A phenylalanine on a helix near the end of the target chain marks one end of this binding site, which stretches across neighbouring helices to a strand. The target is a nucleotidyltransferase domain-containing protein from a Deltaproteobacteria bacterium, and the binder is a 64-residue minibinder with two helices.

Target sequence: MNRIKVYTATEEEKTEIQNKIRTLLKKERKIVFAFLHGSFLSDTPFRDIDIGILVEEISPSEYYNYEFELSEKIRSAINVPYDVDVKVINKAPLSFRFHVIRGRAIYSKDPELIDEYIISTARFYFDIQPLRRRYILEQD

Starting binder: QKENFEFLKELVSMSEKTLEKLKELAEEYSKDPELKEITQEVIAFMENNYDKIKKELEKAEKKQ

Backbone model:
């Protein structure tokens, strides 16, 4: 196993990076809102900057290309040694969407859209926990 | 600079409303013993995020 490179940054550096990301995201007409998530938000070392985005007017077949192009655009604009990992959350698994909403909102066209998304996502996640637990136990 | 301050204000306001609604949701679901721990974890995460954002806003206000 090769050693995994990790990074640290001051709170001021992270704030500056977040502001640059937000400025770029505001120019992306098809992004409804975006979250930062993962270890970049914590006081621990991190490997990359994880960004979850909800999009509109993009076919699911084009999500991968959009993710790649946007990730590269952001990385180039903020000029840091670590990767940027953009993921479209429109069709993502519920557990991943639940992880993303526990992050931090960094952009939204309309604040109420994020509010509605967080609440509905949390509700769905809570609704399925008893069923998911029962299913797993029956499989074993 | 001013855009960041306005975003932080909007984010604090939004997070406050979301946290209130989330606490109501968590109270409803925590009646199920299997969900008590996960609902408490979600609230703790969201409260911590809210506190961090509030501190960032307070710092930004002092810098003017």
């Amino acid at each position: 196993m090769n050693r995994i490179k990790v990074y640290t940054a001051t709170e001021e550096e992270k704030t500056e990076i977040q502001n640059k990301i937000r400025t770029l995201l505001k120019k992306e007409r098809k992004i409804v809102f975006a979250f930062l998530h993962g270890s970049f938000l914590s006081d621990t070392p991190f490997r990359d900057i994880d960004i979850g985005i909800l999009v509109e007017e993009i076919s699911p077949s084009e999500y991968y290309n959009y993710e790649f192009e946007l990730s590269e655009k952001i990385r180039s604009a903020i000029n840091v040694p670590y990767d940027v990992d953009v993921k479209v959350i429109n069709k993502a698994p519920l557990s991943f969407r639940f992880h993303v909403i526990r992050g931090r909102a960094i952009y939204s066209k309309d604040p109420e859209l994020i509010d509605e998304y967080i609440i509905s996502t949390a509700r769905f996640y809570f609704d399925i926990q008893p069923l998911r637990r029962r299913y797993i136990l029956e499989q074993d | 600079q001013k855009e960041n301050f306005e975003f932080l204000k909007e984010l604090v306001s939004m997070s406050e409303k979301t946290l209130e609604k989330l606490k109501e949701l968590a109270e409803e679901y925590s009646k199920d013993p299997e969900l008590k721990e996960i609902t408490q974890e979600v609230i703790a995460f969201m409260e911590n995020n809210y506190d961090k954002i509030k501190k960032e806003l307070e710092k930004a206000e002092k810098k003017q």

All structures and effects come from comparing computed models of the complex, not from measurement. Each step mutates the parent, meaning the best binder so far, and mutated positions are always the binder's.

## Step 1

What happens with K to R at position 21 and Y to H at position 29?

Result: The pair is predicted to be deleterious, so the parent stays. R21 preserves the salt bridge to target D115. H29 still hydrogen-bonds to target D127 but stops packing against it, and binder I38 and V42 lose target F126. Thinner packing here may be the cost.

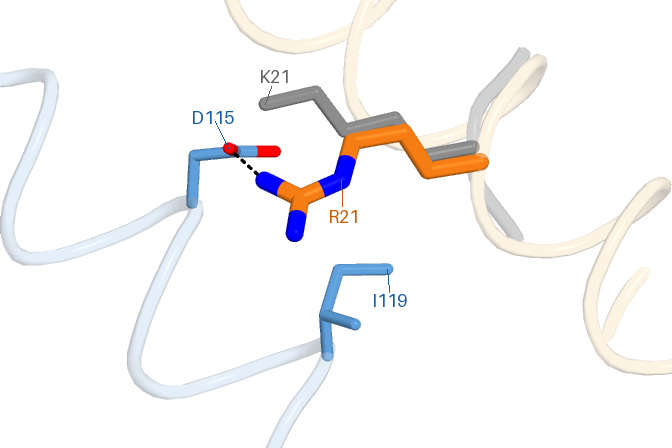
K to R at position 21 beside target D115 and I119, with the old side chain gray, the new one orange and the target blue. Here and below, any dashes link polar atoms that lie close in one sampled model; only those that persist from model to model count as bonds in the text.

## Step 2

How does the binder fare with E to D at position 3 and K to E at position 52?

Result: It is a poorer predicted binder and is dropped. D3 retains the salt bridge to target K26, while position 52 loses a marginal contact with target L41. Binder N49 also loses its hydrogen bond to the backbone of target R102, a possible cause.

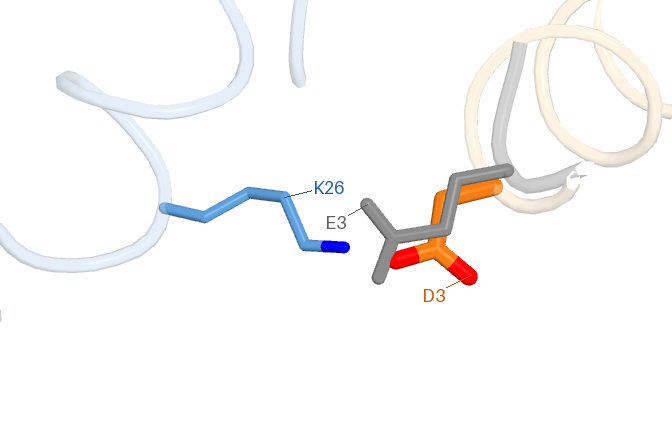
E to D at position 3, with target K26.

## Step 3

What follows from E to R at position 28 and N to L at position 49?

Result: These mutations are predicted to be strongly deleterious and are discarded. No reliable pose emerges. Leucine's side chain cannot replace N49's hydrogen bonds to the backbone of target R102 and G103, and R28 may be repelled by target R123.

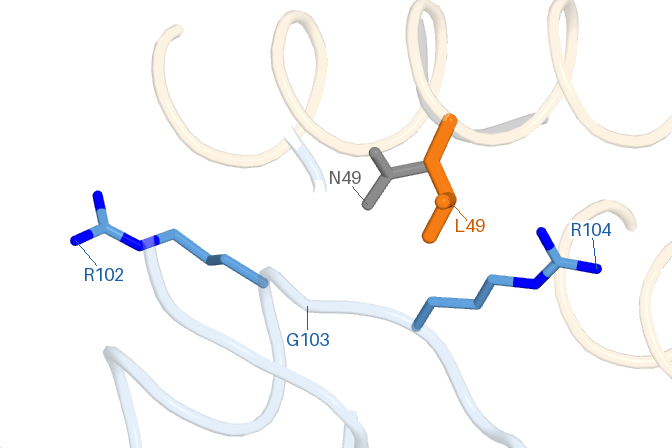
N to L at position 49, overlaid on the parent's pose, with target R102, G103 and R104.

## Step 4

What do F to V at position 7 and L to I at position 25 do?

Result: They give a much poorer predicted binder, and the parent stands. F7 lies against target R22, I106 and Y107, whereas the small V7 only grazes R22 and I106. I25 trades target A122 for I119, and binder N4 loses target N19 and R22. Losing the ring plausibly loosens this end of the first helix.

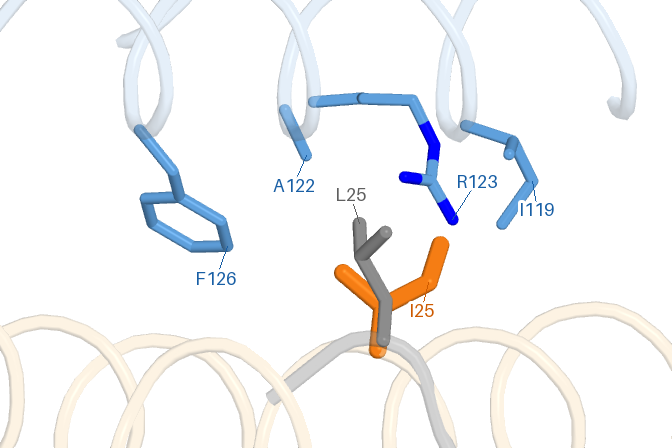
L to I at position 25, with target I119, A122, R123 and F126.

## Step 5

What about L to Q at position 8 with L to E at position 25?

Result: The predicted effect is severely deleterious, and neither is kept. The binder cannot be placed with confidence. L8 only brushes target R104, but L25 nestles against target A122, R123 and F126, where burying a charge is probably costly.

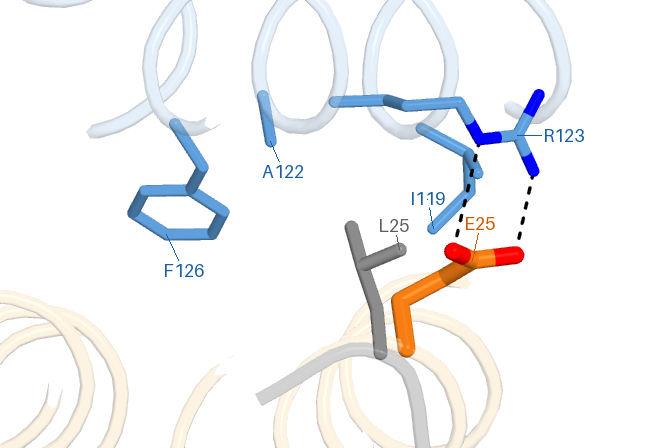
L to E at position 25, with target I119, A122, R123 and F126.

## Step 6

How do L to K at position 25 and M to F at position 46 compare with the parent?

Result: This is a far poorer predicted binder, also discarded. Its pose is uncertain. Lysine puts a charge into leucine's largely nonpolar niche, and F46 may be too bulky where methionine meets target I118.

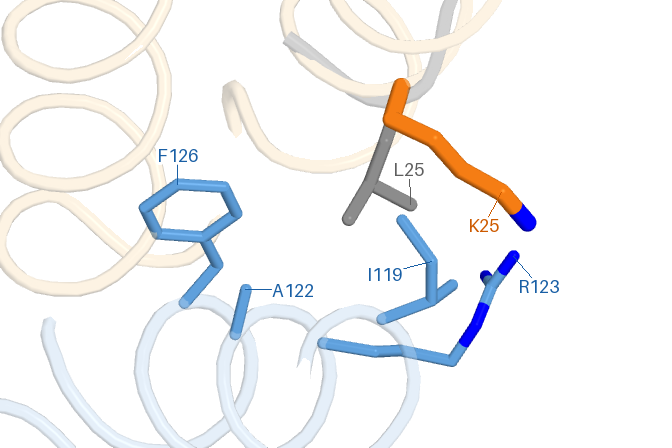
L to K at position 25, overlaid on the parent's pose, with target I119, A122, R123 and F126.

## Step 7

What comes of F to M at position 7 and K to Y at position 21?

Result: The combination is predicted to be strongly deleterious and is set aside. No dependable pose is found. It removes both the ring against target I106 and Y107 and the charge paired with target D115, and either loss could be responsible.

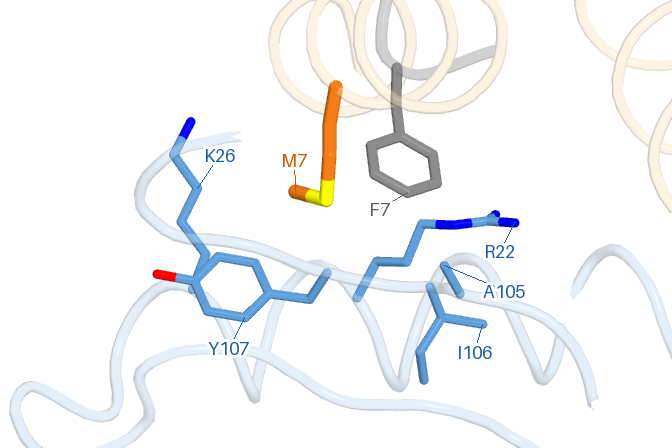
F to M at position 7, with target R22, K26, A105, I106 and Y107.

## Step 8

What is the effect of L to H at position 11 and Y to F at position 29?

Result: The variant is a poorer predicted binder, so the parent remains. H11 settles against target A105. F29 packs against target R123, F126 and D127 but lacks the hydroxyl that bonds to D127. With step 1, this suggests that tyrosine's ring and hydroxyl both help.

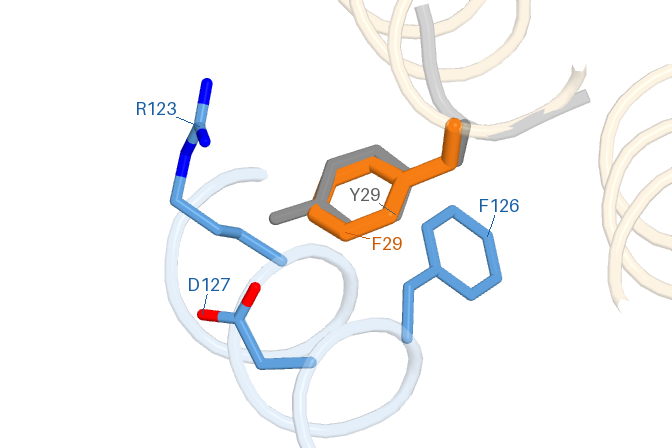
Y to F at position 29, with target R123, F126 and D127.

## Step 9

What happens with L to F at position 11 and F to W at position 45?

Result: The pair is predicted to be neutral and is not adopted. F11 rests on target A105, and W45 reaches target F98 as well as R102. The larger rings add contact without evident benefit.

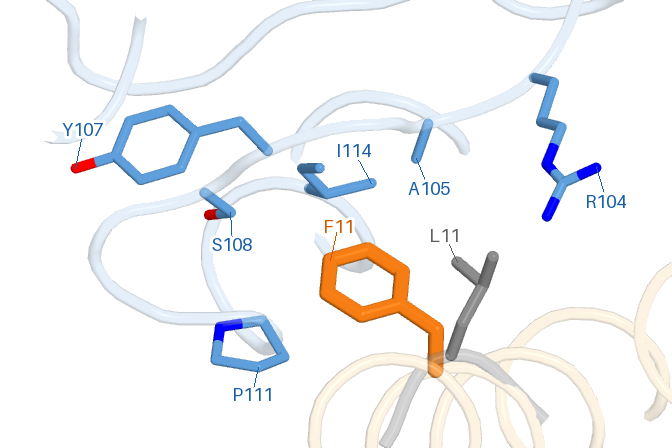
L to F at position 11, with target R104, A105, P111 and I114.

## Step 10

What do N to D at position 4 and V to L at position 42 bring?

Result: Together they are predicted to be beneficial, and both enter the parent. D4 turns a hydrogen bond with target R22 into a salt bridge and adds a hydrogen bond to target N19. L42 keeps target F98 and exchanges F126 for R102, while binder L35 picks up F126. Charge pairing, longer nonpolar reach or both may account for the gain.

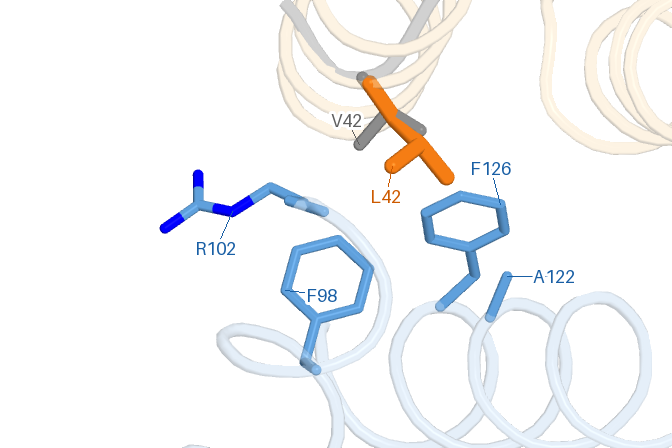
V to L at position 42, with target F98, R102, A122 and F126.

## Step 11

How does the binder respond to F to W at position 7 and K to R at position 21?

Result: It is a better predicted binder and becomes the parent. W7 covers the same target residues, R22, A105, I106 and Y107, with a broader ring. R21 keeps target D115 and adds a salt bridge to E116. Since R21 also appears in the poorer variant of step 1, its own contribution is unclear.

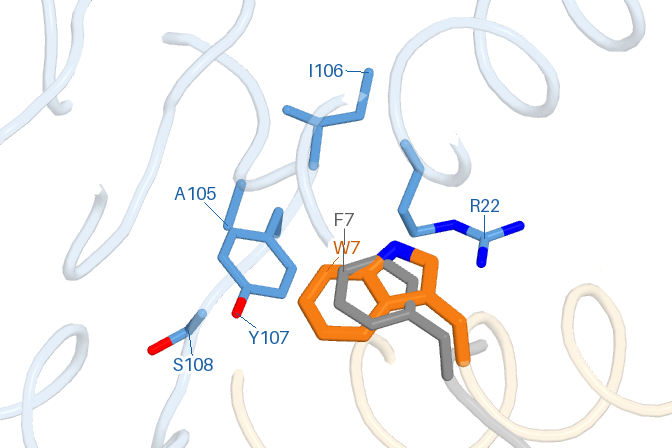
F to W at position 7, with target R22, A105, I106, Y107 and S108.

## Step 12

What follows from M to W at position 14 and L to F at position 42?

Result: The predicted effect is neutral, leaving the parent in place. W14 adds target A105, I114 and a hydrogen bond to the P111 backbone, and F42 adds target I101, A122 and F126. Losses nearby, including binder K17's salt bridge to target E112, may offset these gains.

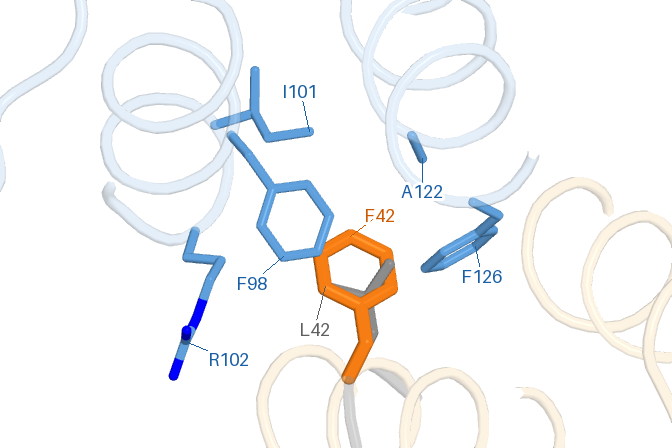
L to F at position 42, with target F98, I101, R102, A122 and F126.

## Step 13

What about D to E at position 32 with F to L at position 45?

Result: These mutations are predicted to be neutral and are not kept. E32, in the binder's loop, loses the salt bridge to target R133, which thus seems dispensable. L45 lies against target R102 as phenylalanine does.

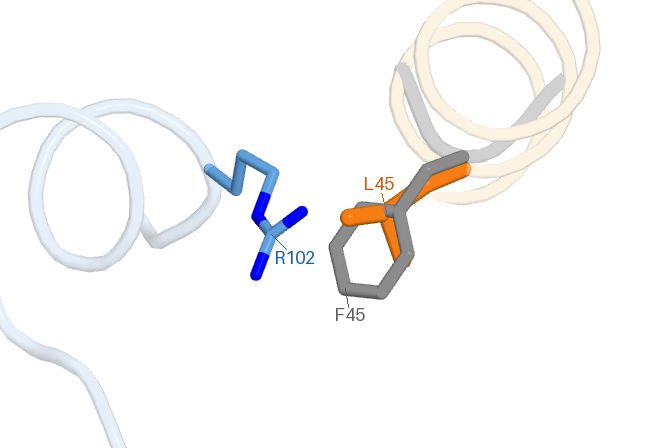
F to L at position 45, with target R102.

## Step 14

What comes of M to S at position 14 and E to P at position 56?

Result: A much poorer predicted binder emerges and is dropped. The small, polar S14 scarcely reaches target P111, on which methionine rests. P56 forfeits the salt bridge to target R104 and may disrupt the second helix. Binder D4 also loses target N19.

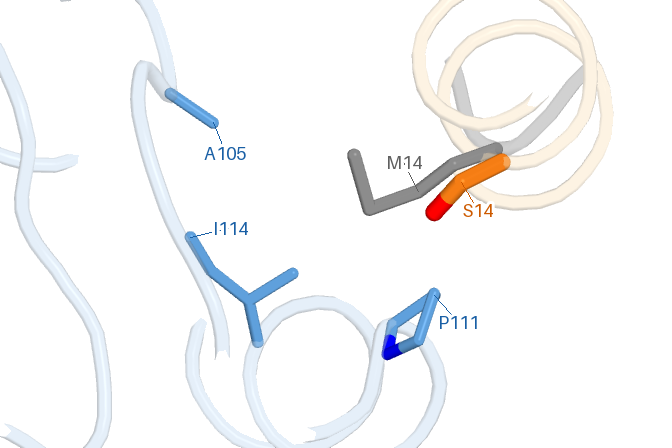
M to S at position 14, with target A105, P111 and I114.

## Step 15

What do M to L at position 14 and E to D at position 34 do?

Result: They are predicted to be neutral, so the parent carries on. L14 extends from target P111 to I114 and D115, and D34 preserves the salt bridge to target R133. Both conserve the original chemistry, which may explain the tolerance.

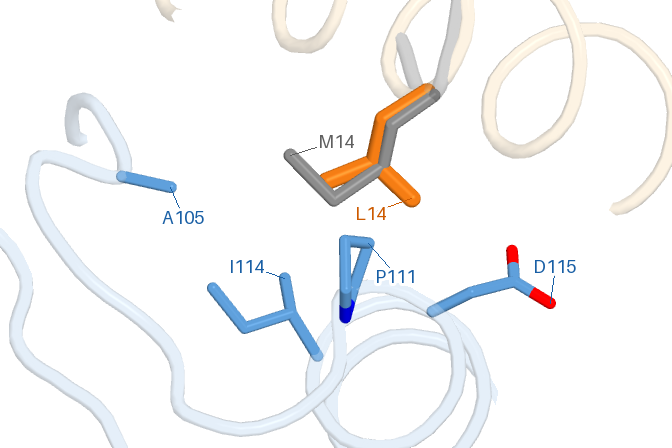
M to L at position 14, with target A105, P111, I114 and D115.

## Step 16

How does the binder fare with D to Y at position 32 and K to L at position 52?

Result: Predicted binding is essentially unchanged, and the parent is retained. Neither new residue touches the target consistently. Positions 32 and 34 both lose their salt bridges to target R133, suggesting that this edge contributes little.

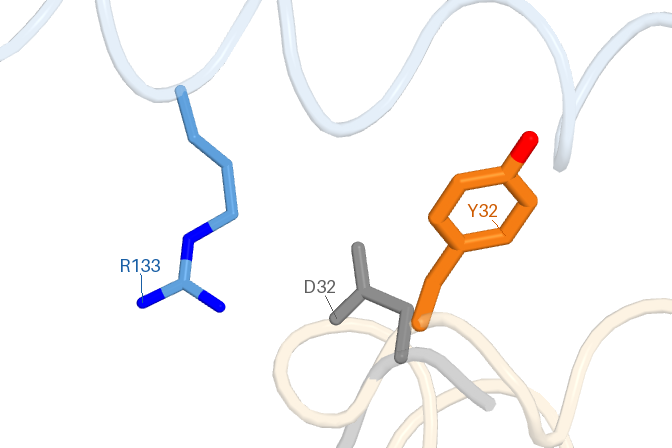
D to Y at position 32, with target R133.

## Step 17

What is the effect of E to K at position 10 and F to L at position 45?

Result: The pair is predicted to be neutral and is not carried forward. K10 has less contact with target P111 than glutamate does, and L45 again packs against target R102. Position 45 apparently needs no ring.

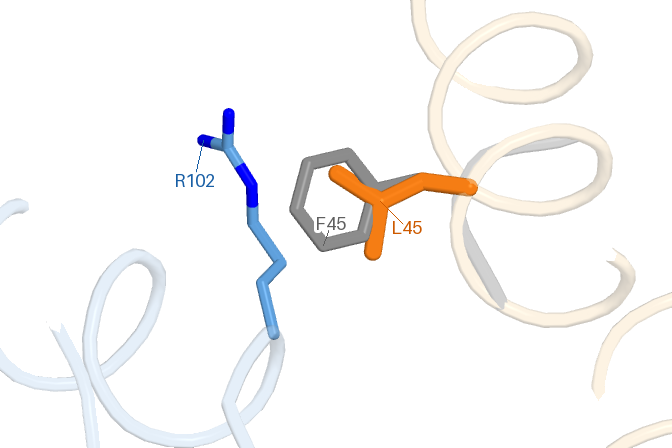
F to L at position 45, with target R102.

## Step 18

What happens with M to V at position 14 and I to Y at position 53?

Result: The mutations are predicted to be beneficial, and both are kept. V14 adds target I114 and D115 to P111. Y53 packs against target R104, which isoleucine hardly reaches, and binder W7 gains target S108 and a hydrogen bond to the A105 backbone. L14 makes the same contacts as V14 in the neutral step 15, hinting at a role for tyrosine, though neither mutation is tested alone.

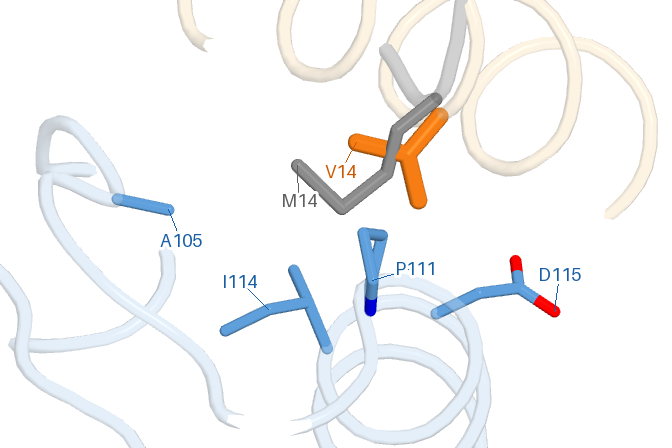
M to V at position 14, with target A105, P111, I114 and D115.

## The resulting design

The best design combines steps 10, 11 and 18, carrying D4, W7, V14, R21, L42 and Y53. It is a far better predicted binder than the start, with a confidently modelled interface.

Final binder: QKEDFEWLKELVSVSEKTLERLKELAEEYSKDPELKEITQELIAFMENNYDKYKKELEKAEKKQ

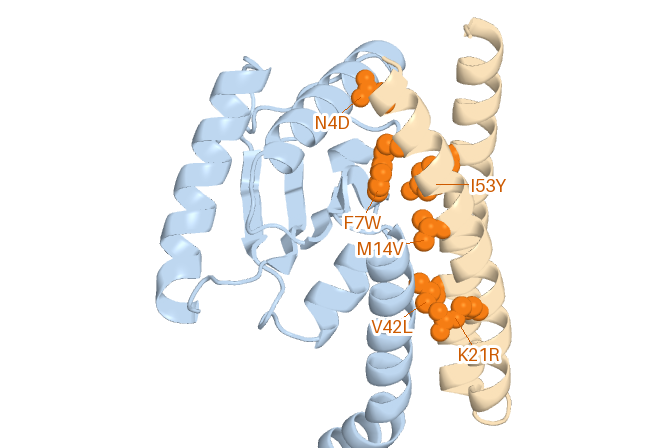
The final complex, with the target pale blue, the binder pale orange and side chains that differ from the start as orange spheres.

## What this target wants

Because the mutations come in pairs, single-position preferences are inferences. On the first helix, the predictions favor a large aromatic at position 7 against target R22 and A105 to Y107, a nonpolar residue at 14 over target P111, leucine at 25 against target A122 and F126, and tyrosine at 29 for target F126 and D127. They also favor an acid at 4 facing target R22 and a base at 21 facing target D115.

On the second helix, they favor leucine or phenylalanine at 42 by target F98, asparagine at 49 for the target's backbone at R102, and tyrosine at 53 with glutamate at 56 for target R104. Positions 10, 32 and 45 appear tolerant.

The models argue against losing the ring at 7, placing charge at 25, removing the base at 21 or the hydrogen bond at 49, and combining serine at 14 with proline at 56. Extra bulk and contact do not by themselves ensure a better predicted binder.